A nanobody against a DUF2442 domain protein

The target was a DUF2442 domain-containing protein from a Chitinophagaceae bacterium. Its site combined a strand near the N-terminus with residues near the C-terminus.

Target sequence: MQIQFIRAVQFSLLIKLDGRLREFNFRKIRNSEVETFSVNVCNERGDRIFFDMKKLDSSWDFTPSNLPGWIEQNKKVIRQAVEDELPNW

Starting nanobody: QVQLQESGGGLVQAGGSLRLSCAASGRTSSLYLMGWFRKAPGKEREFVAAIRLKGNALYYADSVKGRFAFSRDNAKNTVYLQMNSLKPEDTAVYYCVAVDRPKVDPYDSESYAYWGQGTQVTVSS

Modelled complex:
């Protein structure tokens, strides 16, 4: 199923990573050749970490490649959470 | 059929806090989303926040993100909107809303089939 992106799409996902609940904030990037979300999440110290998720070859690619380990090690969970939300549109 | 009952509105000074509650009754296991819209005099109804009952997603209007926090108590079929750092611009009648269909736009008032009676929030300057 495809989501119709008529308006600016934004949502937050509460994702449990390594026993800690994290609030990831998503905003769809308009006019991108591939489906892309701008994403941010806070670490334990309150620093906000920013990255993009791009849908390439039926999977989500994360950029940049130097993300903190607690994100790098949990990409599968994050991808699944996004995939679970998108069909609801 | 689902019925929604709001509570927690009132008068508060700017910078203050209020917590709105919405209790759902009836056929509540069929609900997919619950949320809040608000209506101020001279303005159109405005989306405030919503929570996906079958999933982990939260939705906030940009004007309230970071100040308002949505939560739920599954055991009581009740959702809460914690409103902090209130501004006079937040003055409105707040309506609890719900829908029992999947695949709807949370931001669109026409997505929601069930509406509460509304509770007045007044923020004095």
């Amino acid at each position: 199923m495809q989501i119709q992106f008529i308006r600016a799409v934004q949502f937050s996902l509460l994702i449990k990573l390594d026993g800690r609940l994290r609030e990831f904030n998503f905003r769809k990037i308009r006019n991108s050749e591939v489906e892309t979300f701008s994403v941010n999440v806070c670490n334990e110290r309150g620093d906000r970490i920013f990255f993009d998720m791009k849908k390439l070859d039926s999977s989500w690619d994360f950029t940049p490649s130097n993300l903190p380990g607690w994100i790098e090690q949990n990409k599968k969970v994050i991808r699944q959470a996004v995939e679970d939300e998108l069909p609801n549109w | 059929q689902v019925q929604l009952q709001e509570s927690g509105g009132g008068l508060v000074q700017a910078g203050g806090s209020l917590r709105l509650s919405c209790a759902a009754s009836g056929r509540t296991s069929s609900l997919y989303l619950m949320g809040w819209f608000r209506k101020a005099p001279g303005k159109e109804r405005e989306f405030v926040a919503a929570i996906r009952l079958k999933g982990n997603a939260l939705y906030y209007a940009d004007s309230v993100k970071g100040r308002f926090a949505f939560s739920r108590d599954n055991a009581k079929n009740t959702v809460y909107l914690q409103m902090n750092s209130l501004k006079p611009e937040d003055t409105a009648v707040y309506y609890c809303v719900a829908v029992d269909r999947p695949k709807v736009d949370p931001y669109d008032s026409e997505s929601y089939a069930y509406w509460g009676q509304g509770t007045q929030v007044t923020v004095s300057s």

All structures and binding outcomes here were computed, not measured. Residues are numbered sequentially along each chain, without an antibody scheme. Every substitution was in the nanobody, and each mutant was built on, and compared with, the best design so far.

What Leu58Lys produced was weaker predicted binding. In CDR2, Leu58 had made a backbone hydrogen bond with the target's Ser12 and rested against its Leu14. Lysine could in principle keep that bond, but this mutant could not be placed reliably on the target.

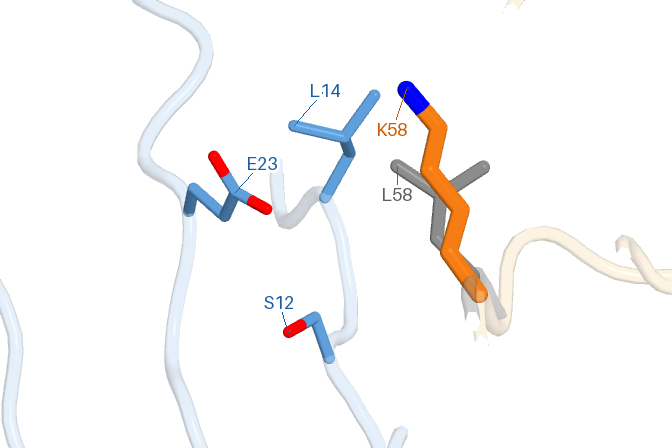
Leu58Lys near target Ser12, Leu14 and Glu23, with the old side chain gray, the new one orange and the target blue. Each close-up shows one of several predicted models, with close polar atoms joined by dashes; the text goes by what most predictions agree on, which may be fewer bonds.

Upon Asn56Asp/Asp105Tyr/Tyr107Phe, the complex was predicted to form less readily. Asn56 had hydrogen-bonded to the target's Leu14 backbone. In CDR3, Asp105 had formed a salt bridge with the target's Arg7, which tyrosine cannot do, while Tyr107 lay against that arginine.

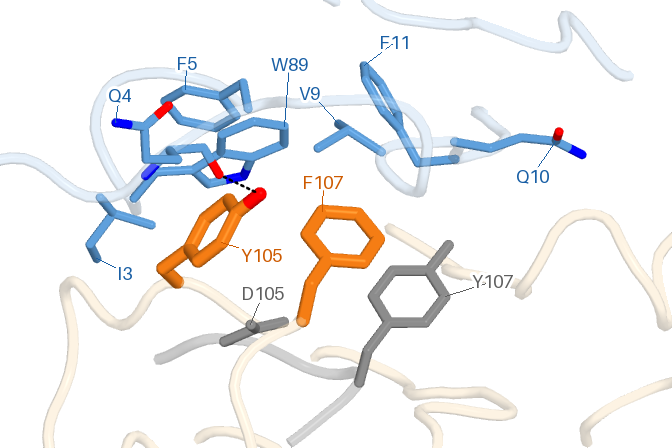
Tyr107Phe and Asp105Tyr near target Phe5, Gln10 and Trp89.

The short version for Asn56Asp/Leu58Gln/Tyr107Arg: much worse predicted binding. No dependable arrangement emerged. Replacing the Tyr107 ring with a positive charge beside the target's Arg7 may have caused repulsion, although CDR2 changed too.

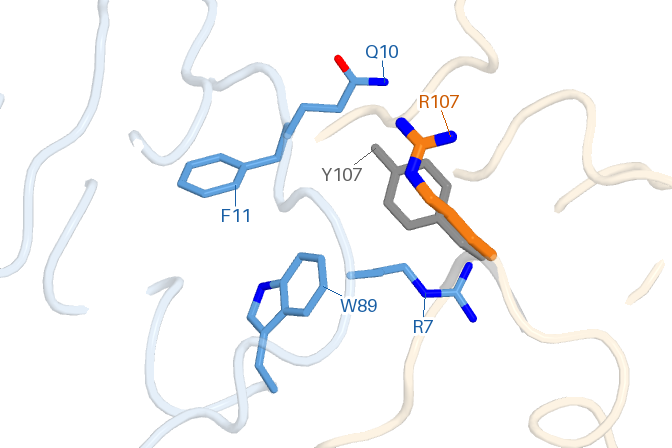
Tyr107Arg, overlaid on the earlier pose, near target Arg7 and Trp89.

Modelling Pro102Lys suggested better binding. This CDR3 proline had no lasting contact, whereas the longer lysine reached the target's Asn88, a plausible source of the gain. The mutant became the best design so far.

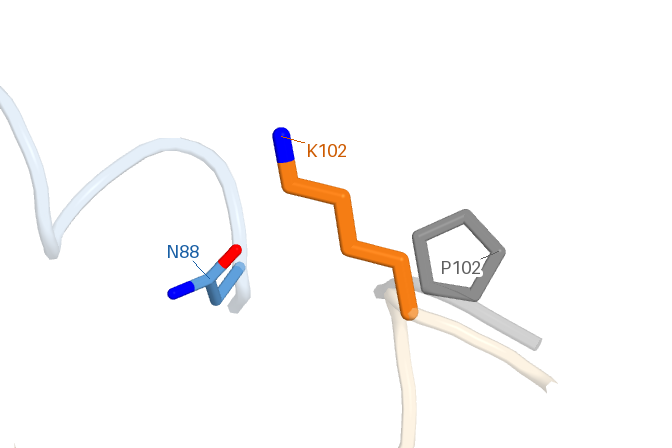
Pro102Lys beside target Asn88.

Arg52His/Ala57Asn/Leu58Trp/Pro106Tyr produced far weaker predicted binding, with no clear binding geometry. Arg52, in CDR2, had formed a salt bridge with the target's Glu85, and histidine is shorter and mostly uncharged. The other positions all grew bulkier, including Pro106, which had rested on the target's Trp89.

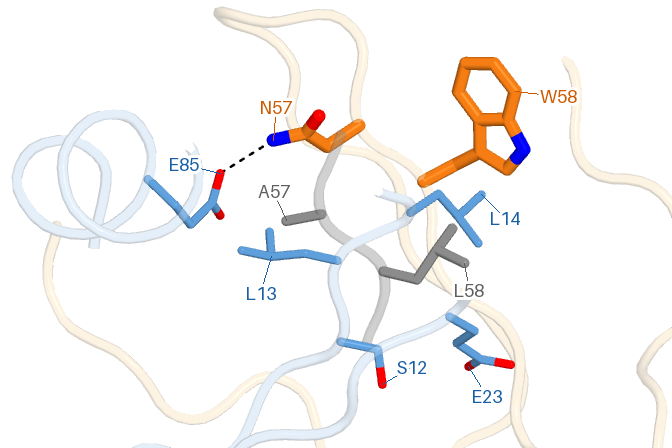
Leu58Trp and Ala57Asn near target Ser12, Leu14 and Glu85.

Upon Asn56Leu/Leu58Thr/Tyr107Phe/Asp108Leu, the modelled complex formed much less readily. Asp108 had only grazed the target's Arg7, but the other changes removed polar groups from Asn56 and Tyr107 and shortened the side chain facing the target's Leu14. Their effects could not be separated.

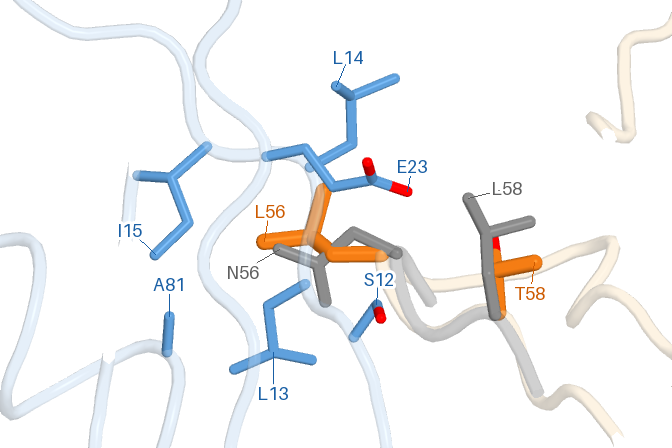
Asn56Leu and Leu58Thr near target Ser12, Leu13 and Leu14.

For Asn56Gly/Leu58Lys/Val99Thr, the forecast was much better binding, and all three were carried forward. Gly56 gave up the hydrogen bonds to the target's Leu14, Lys58 kept the backbone bond to its Ser12, and Thr99, like the valine, made no consistent contact.

The nanobody also shifted. Its Ala57 settled against the target's Leu13, and its Tyr59 traded packing on the target's Trp89 for a hydrogen bond to it and packing on Glu85. The salt bridges from nanobody Lys65 and Asp105 to target Glu23 and Arg7 disappeared. Since Leu58Lys alone had been unfavorable, context mattered, and perhaps the flexible glycine allowed the new fit.

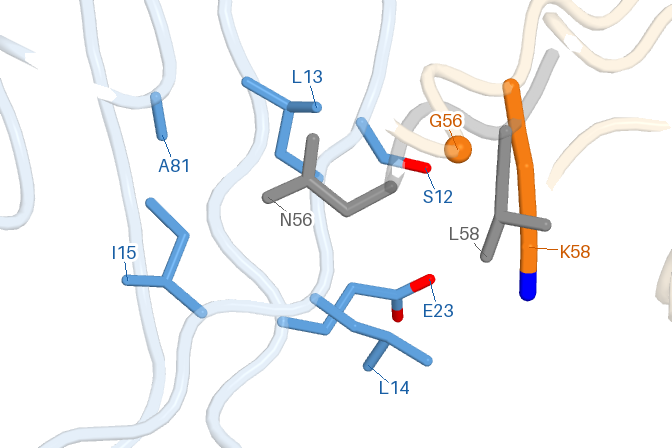
Leu58Lys and Asn56Gly near target Ser12, Leu13 and Leu14.

Modelling Lys103Arg suggested far poorer binding. Lys103, in CDR3, had lain against the target's Asn88 and Trp89. Arginine kept the first contact and exchanged the second for a hydrogen bond to the Trp89 backbone, while nanobody Asp108 lost its contact with target Ile6. These modest changes did not readily explain so large a drop.

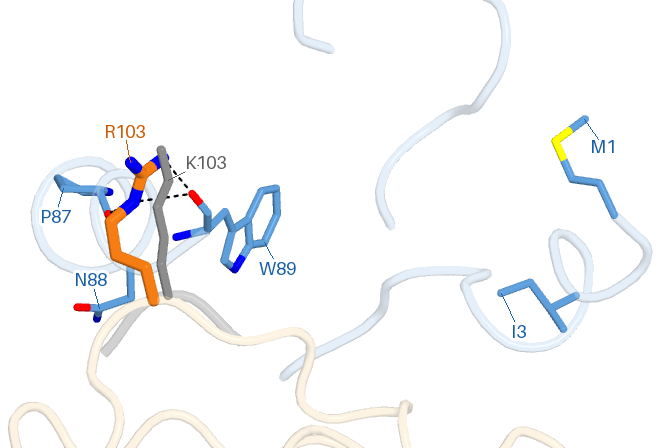
Lys103Arg near target Met1, Asn88 and Trp89.

What Lys102Tyr produced was much weaker predicted binding. Tyrosine hydrogen-bonded to the backbone of the target's Pro87 but gave up the packing on Asn88. A flexible, charged side chain apparently suited this spot better than a ring.

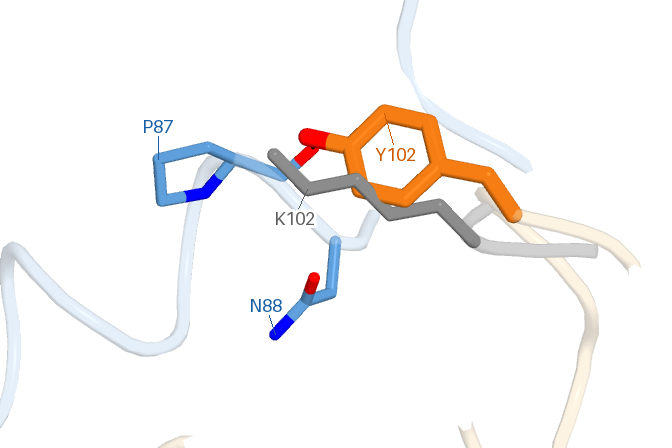
Lys102Tyr beside target Pro87 and Asn88.

Upon Arg52Lys/Tyr59Arg/Tyr107Ile, the complex was expected to form far less readily, and its geometry became uncertain. Lysine kept the charge facing the target's Glu85, but two well-connected rings were lost. Tyr59 had packed on the target's Phe11 and Glu85. Tyr107, since the shift, had nestled among its Phe5, Ile6, Arg7 and Val9, hydrogen-bonding to the backbone of Ala8 and Gln10.

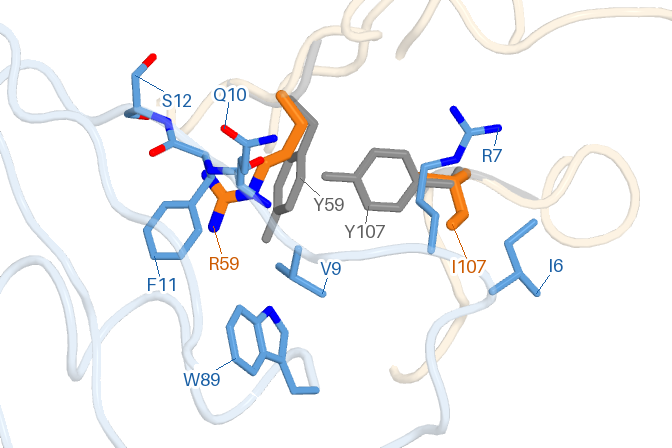
Tyr107Ile and Tyr59Arg, overlaid on the earlier pose, near target Val9, Phe11 and Trp89.

The short version for Ala57Gly/Tyr107His/Asp108Glu: much worse predicted binding. Glycine removed the methyl group that had touched the target's Leu13 and Glu85. Histidine offered a smaller ring than Tyr107, and glutamate lengthened the side chain by the target's Ile6. Any of these might have spoiled the fit.

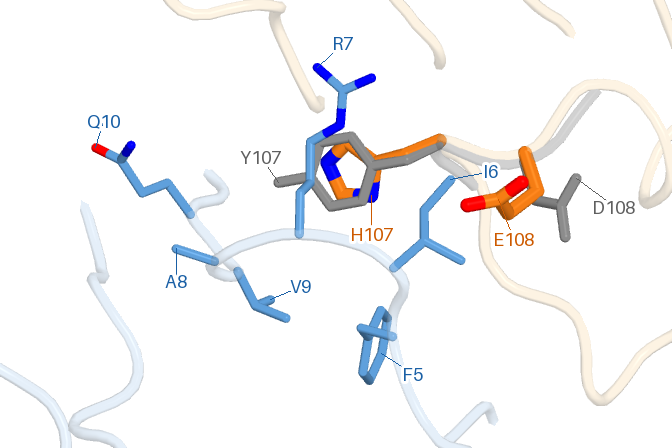
Tyr107His and Asp108Glu, overlaid on the earlier pose, near target Phe5, Ile6 and Arg7.

Modelling Ala57Val/Lys58Asn/Lys102Asn/Asp108Met suggested far poorer binding, without a trustworthy placement. Valine may have crowded the target's Leu13 and Glu85, and the short Asn102 may not have reached its Asn88.

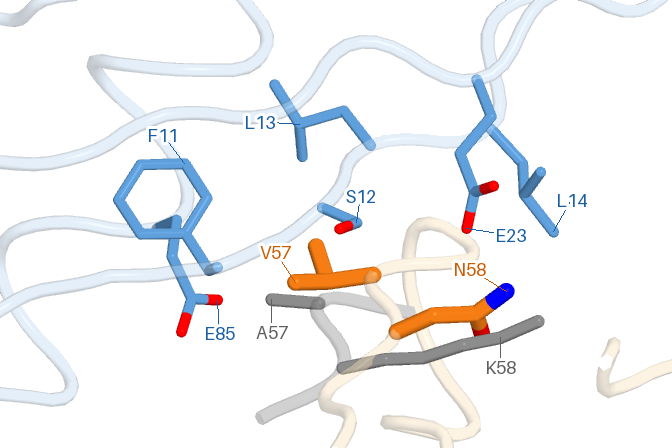
Ala57Val and Lys58Asn near target Ser12, Leu13 and Glu85.

Tyr59Phe/Val104Leu/Asp105Ser produced much weaker predicted binding. Phenylalanine lacks the hydroxyl that probably let Tyr59 hydrogen-bond to the target's Glu85 and Trp89. Val104 had been peripheral, but Asp105 had packed on the target's Phe5 and bonded to its Ile6 backbone, so the hydroxyl was not the only suspect.

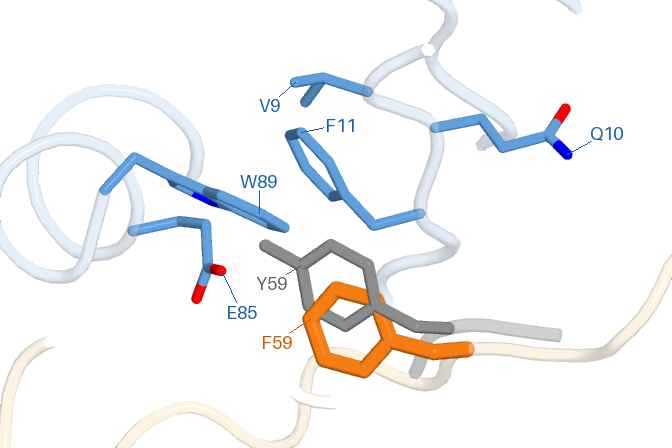
Tyr59Phe near target Phe11, Glu85 and Trp89.

Upon Arg52Tyr/Lys103Glu/Tyr107Ala/Asp108Glu, the modelled complex formed far less readily. The mutant lost the positive partner for the target's Glu85, reversed a charge beside its C-terminal Trp89, and removed the Tyr107 ring. It found no convincing place to sit.

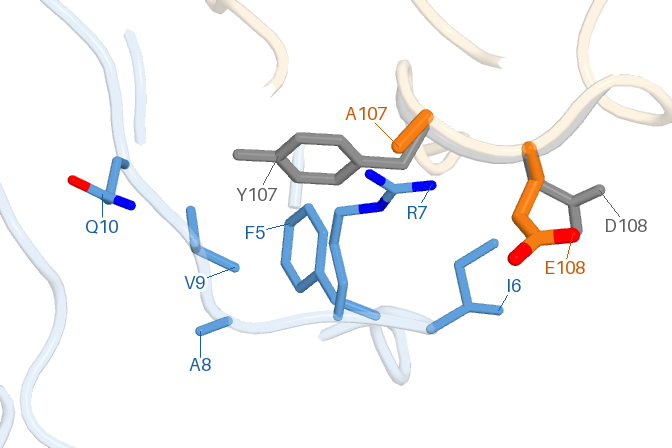
Tyr107Ala and Asp108Glu, overlaid on the earlier pose, near target Phe5, Ile6 and Val9.

For Lys102Pro/Lys103Gly/Val104Thr/Pro106Ile, the forecast was much worse binding. Both lysines that had touched the target's Asn88 were gone, as was the proline now resting on its Phe5. Moving a proline and adding a glycine may also have reshaped CDR3.

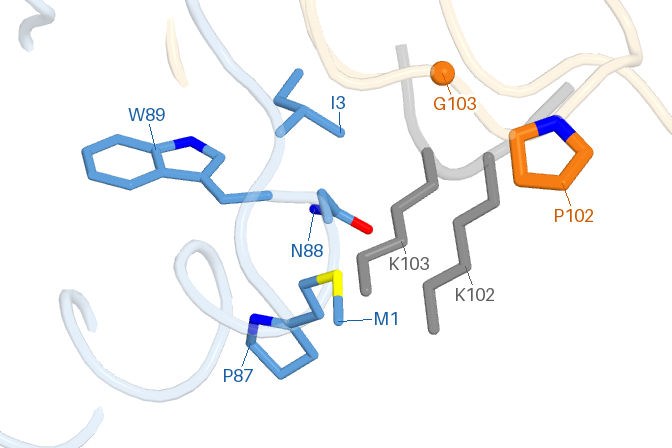
Lys103Gly and Lys102Pro, overlaid on the earlier pose, near target Asn88 and Trp89.

Modelling Tyr107Lys suggested far poorer binding, and the complex could no longer be modelled reliably. Here position 107 changed alone. Together with the earlier replacements, this suggested that the target's stretch from Phe5 to Gln10 favored a broad ring with a hydrogen-bonding tip.

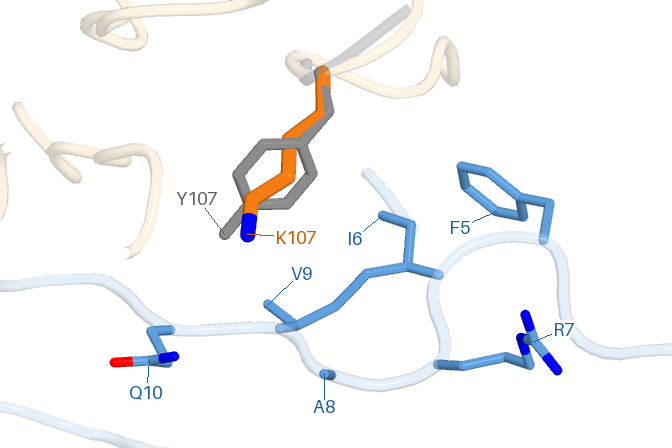
Tyr107Lys near target Phe5, Arg7, Val9 and Gln10.

What Arg52Trp/Gly55Pro/Tyr107Phe/Asp108Glu produced was much weaker predicted binding. Phenylalanine preserved the ring at 107 but not its hydroxyl. Tryptophan could not form the salt bridge with the target's Glu85, and proline would stiffen CDR2 where Gly55 had skimmed the target's Leu13.

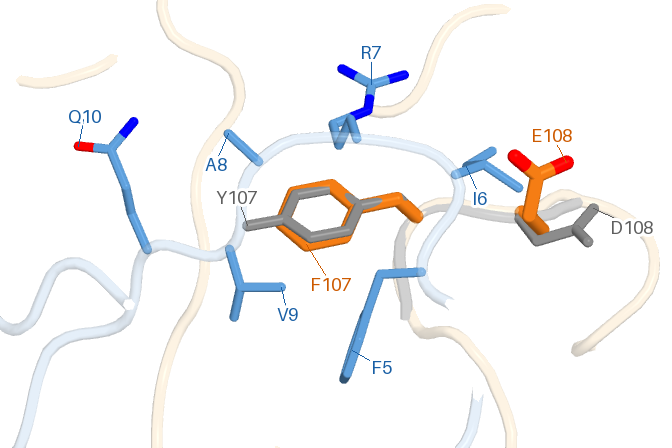
Tyr107Phe and Asp108Glu, overlaid on the earlier pose, near target Ile6, Ala8 and Gln10.

Upon Lys103Arg/Asp108Gly/Ser109Ala/Ser111Ala, the complex was predicted to form more readily, and this became the best design so far. Arg103 now hydrogen-bonded to the backbones of the target's Met1 and Trp89 and packed on its Ile3 and Asn88, linking both ends of that chain. Gly108 only brushed the target's Ile6, and positions 109 and 111 stayed out of regular contact. Because Lys103Arg alone had fared badly, the accompanying changes may have let the loop position the arginine differently.

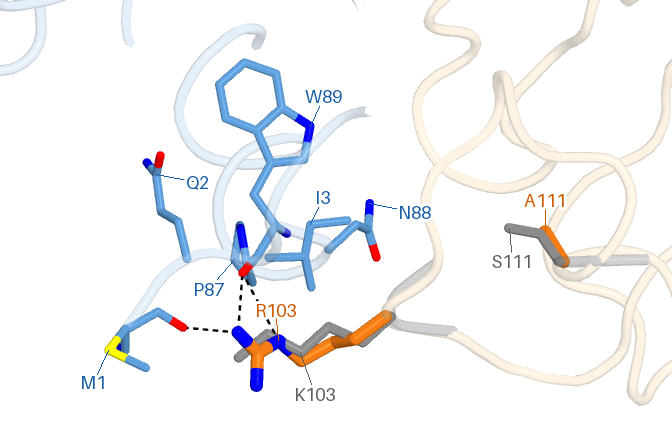
Lys103Arg and Ser111Ala, with target Met1, Ile3, Asn88 and Trp89.

The short version for Gly56Asn/Lys102Pro/Asp105Asn/Tyr107Ala: far worse predicted binding, with no settled geometry. The mutant restored the original residues at 56 and 102, neutralized Asp105 beside the target's Ile6, and removed the Tyr107 ring, which was plausibly the costliest change.

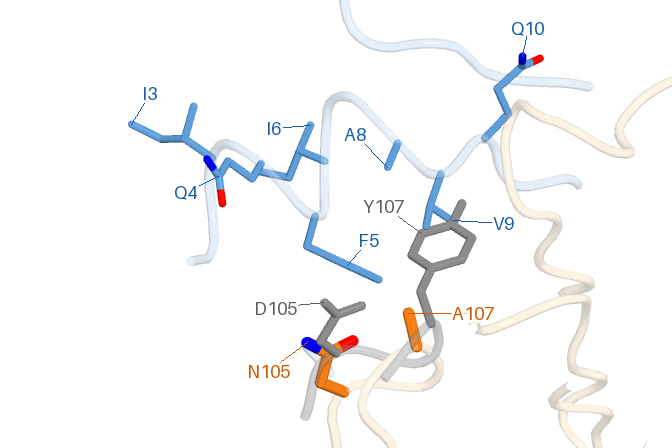
Tyr107Ala and Asp105Asn near target Phe5, Ile6 and Val9.

The best design overall therefore carried Asn56Gly/Leu58Lys/Val99Thr/Pro102Lys/Lys103Arg/Asp108Gly/Ser109Ala/Ser111Ala. It was predicted to bind far better than the starting nanobody, through a confidently modelled interface.

Final nanobody: QVQLQESGGGLVQAGGSLRLSCAASGRTSSLYLMGWFRKAPGKEREFVAAIRLKGGAKYYADSVKGRFAFSRDNAKNTVYLQMNSLKPEDTAVYYCVATDRKRVDPYGAEAYAYWGQGTQVTVSS

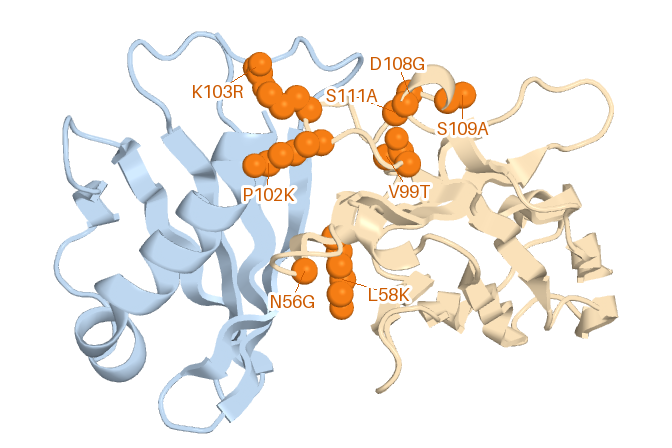
The final complex, with the target pale blue, the nanobody pale orange and side chains that differ from the start as orange spheres.

What did this target want? In CDR3, the predictions favored tyrosine at 107, packed against the target's Phe5, Ile6, Arg7 and Val9 and bonded to its Gln10 backbone, with Asp105 and Pro106 alongside on Phe5. They favored long, positive side chains near the target's Asn88: lysine at 102 and, given the accompanying changes at 108, 109 and 111, arginine at 103.

In CDR2, they favored Arg52 opposite the target's Glu85, a small Ala57, and Tyr59 packing on the target's Phe11 while hydrogen-bonding to Glu85 and Trp89. The evidence for these three came only from combined substitutions. Lys58, bonded through its backbone to the target's Ser12, was favored in company with Gly56 and Thr99. Framework residues Asp62 and Lys65, never varied, added hydrogen bonds to the target's Gln10 and Asn25.

The predictions argued against replacing either tyrosine, disturbing the Arg52 salt bridge, putting a ring at 102, or introducing Leu58Lys or Lys103Arg without the substitutions that accompanied them.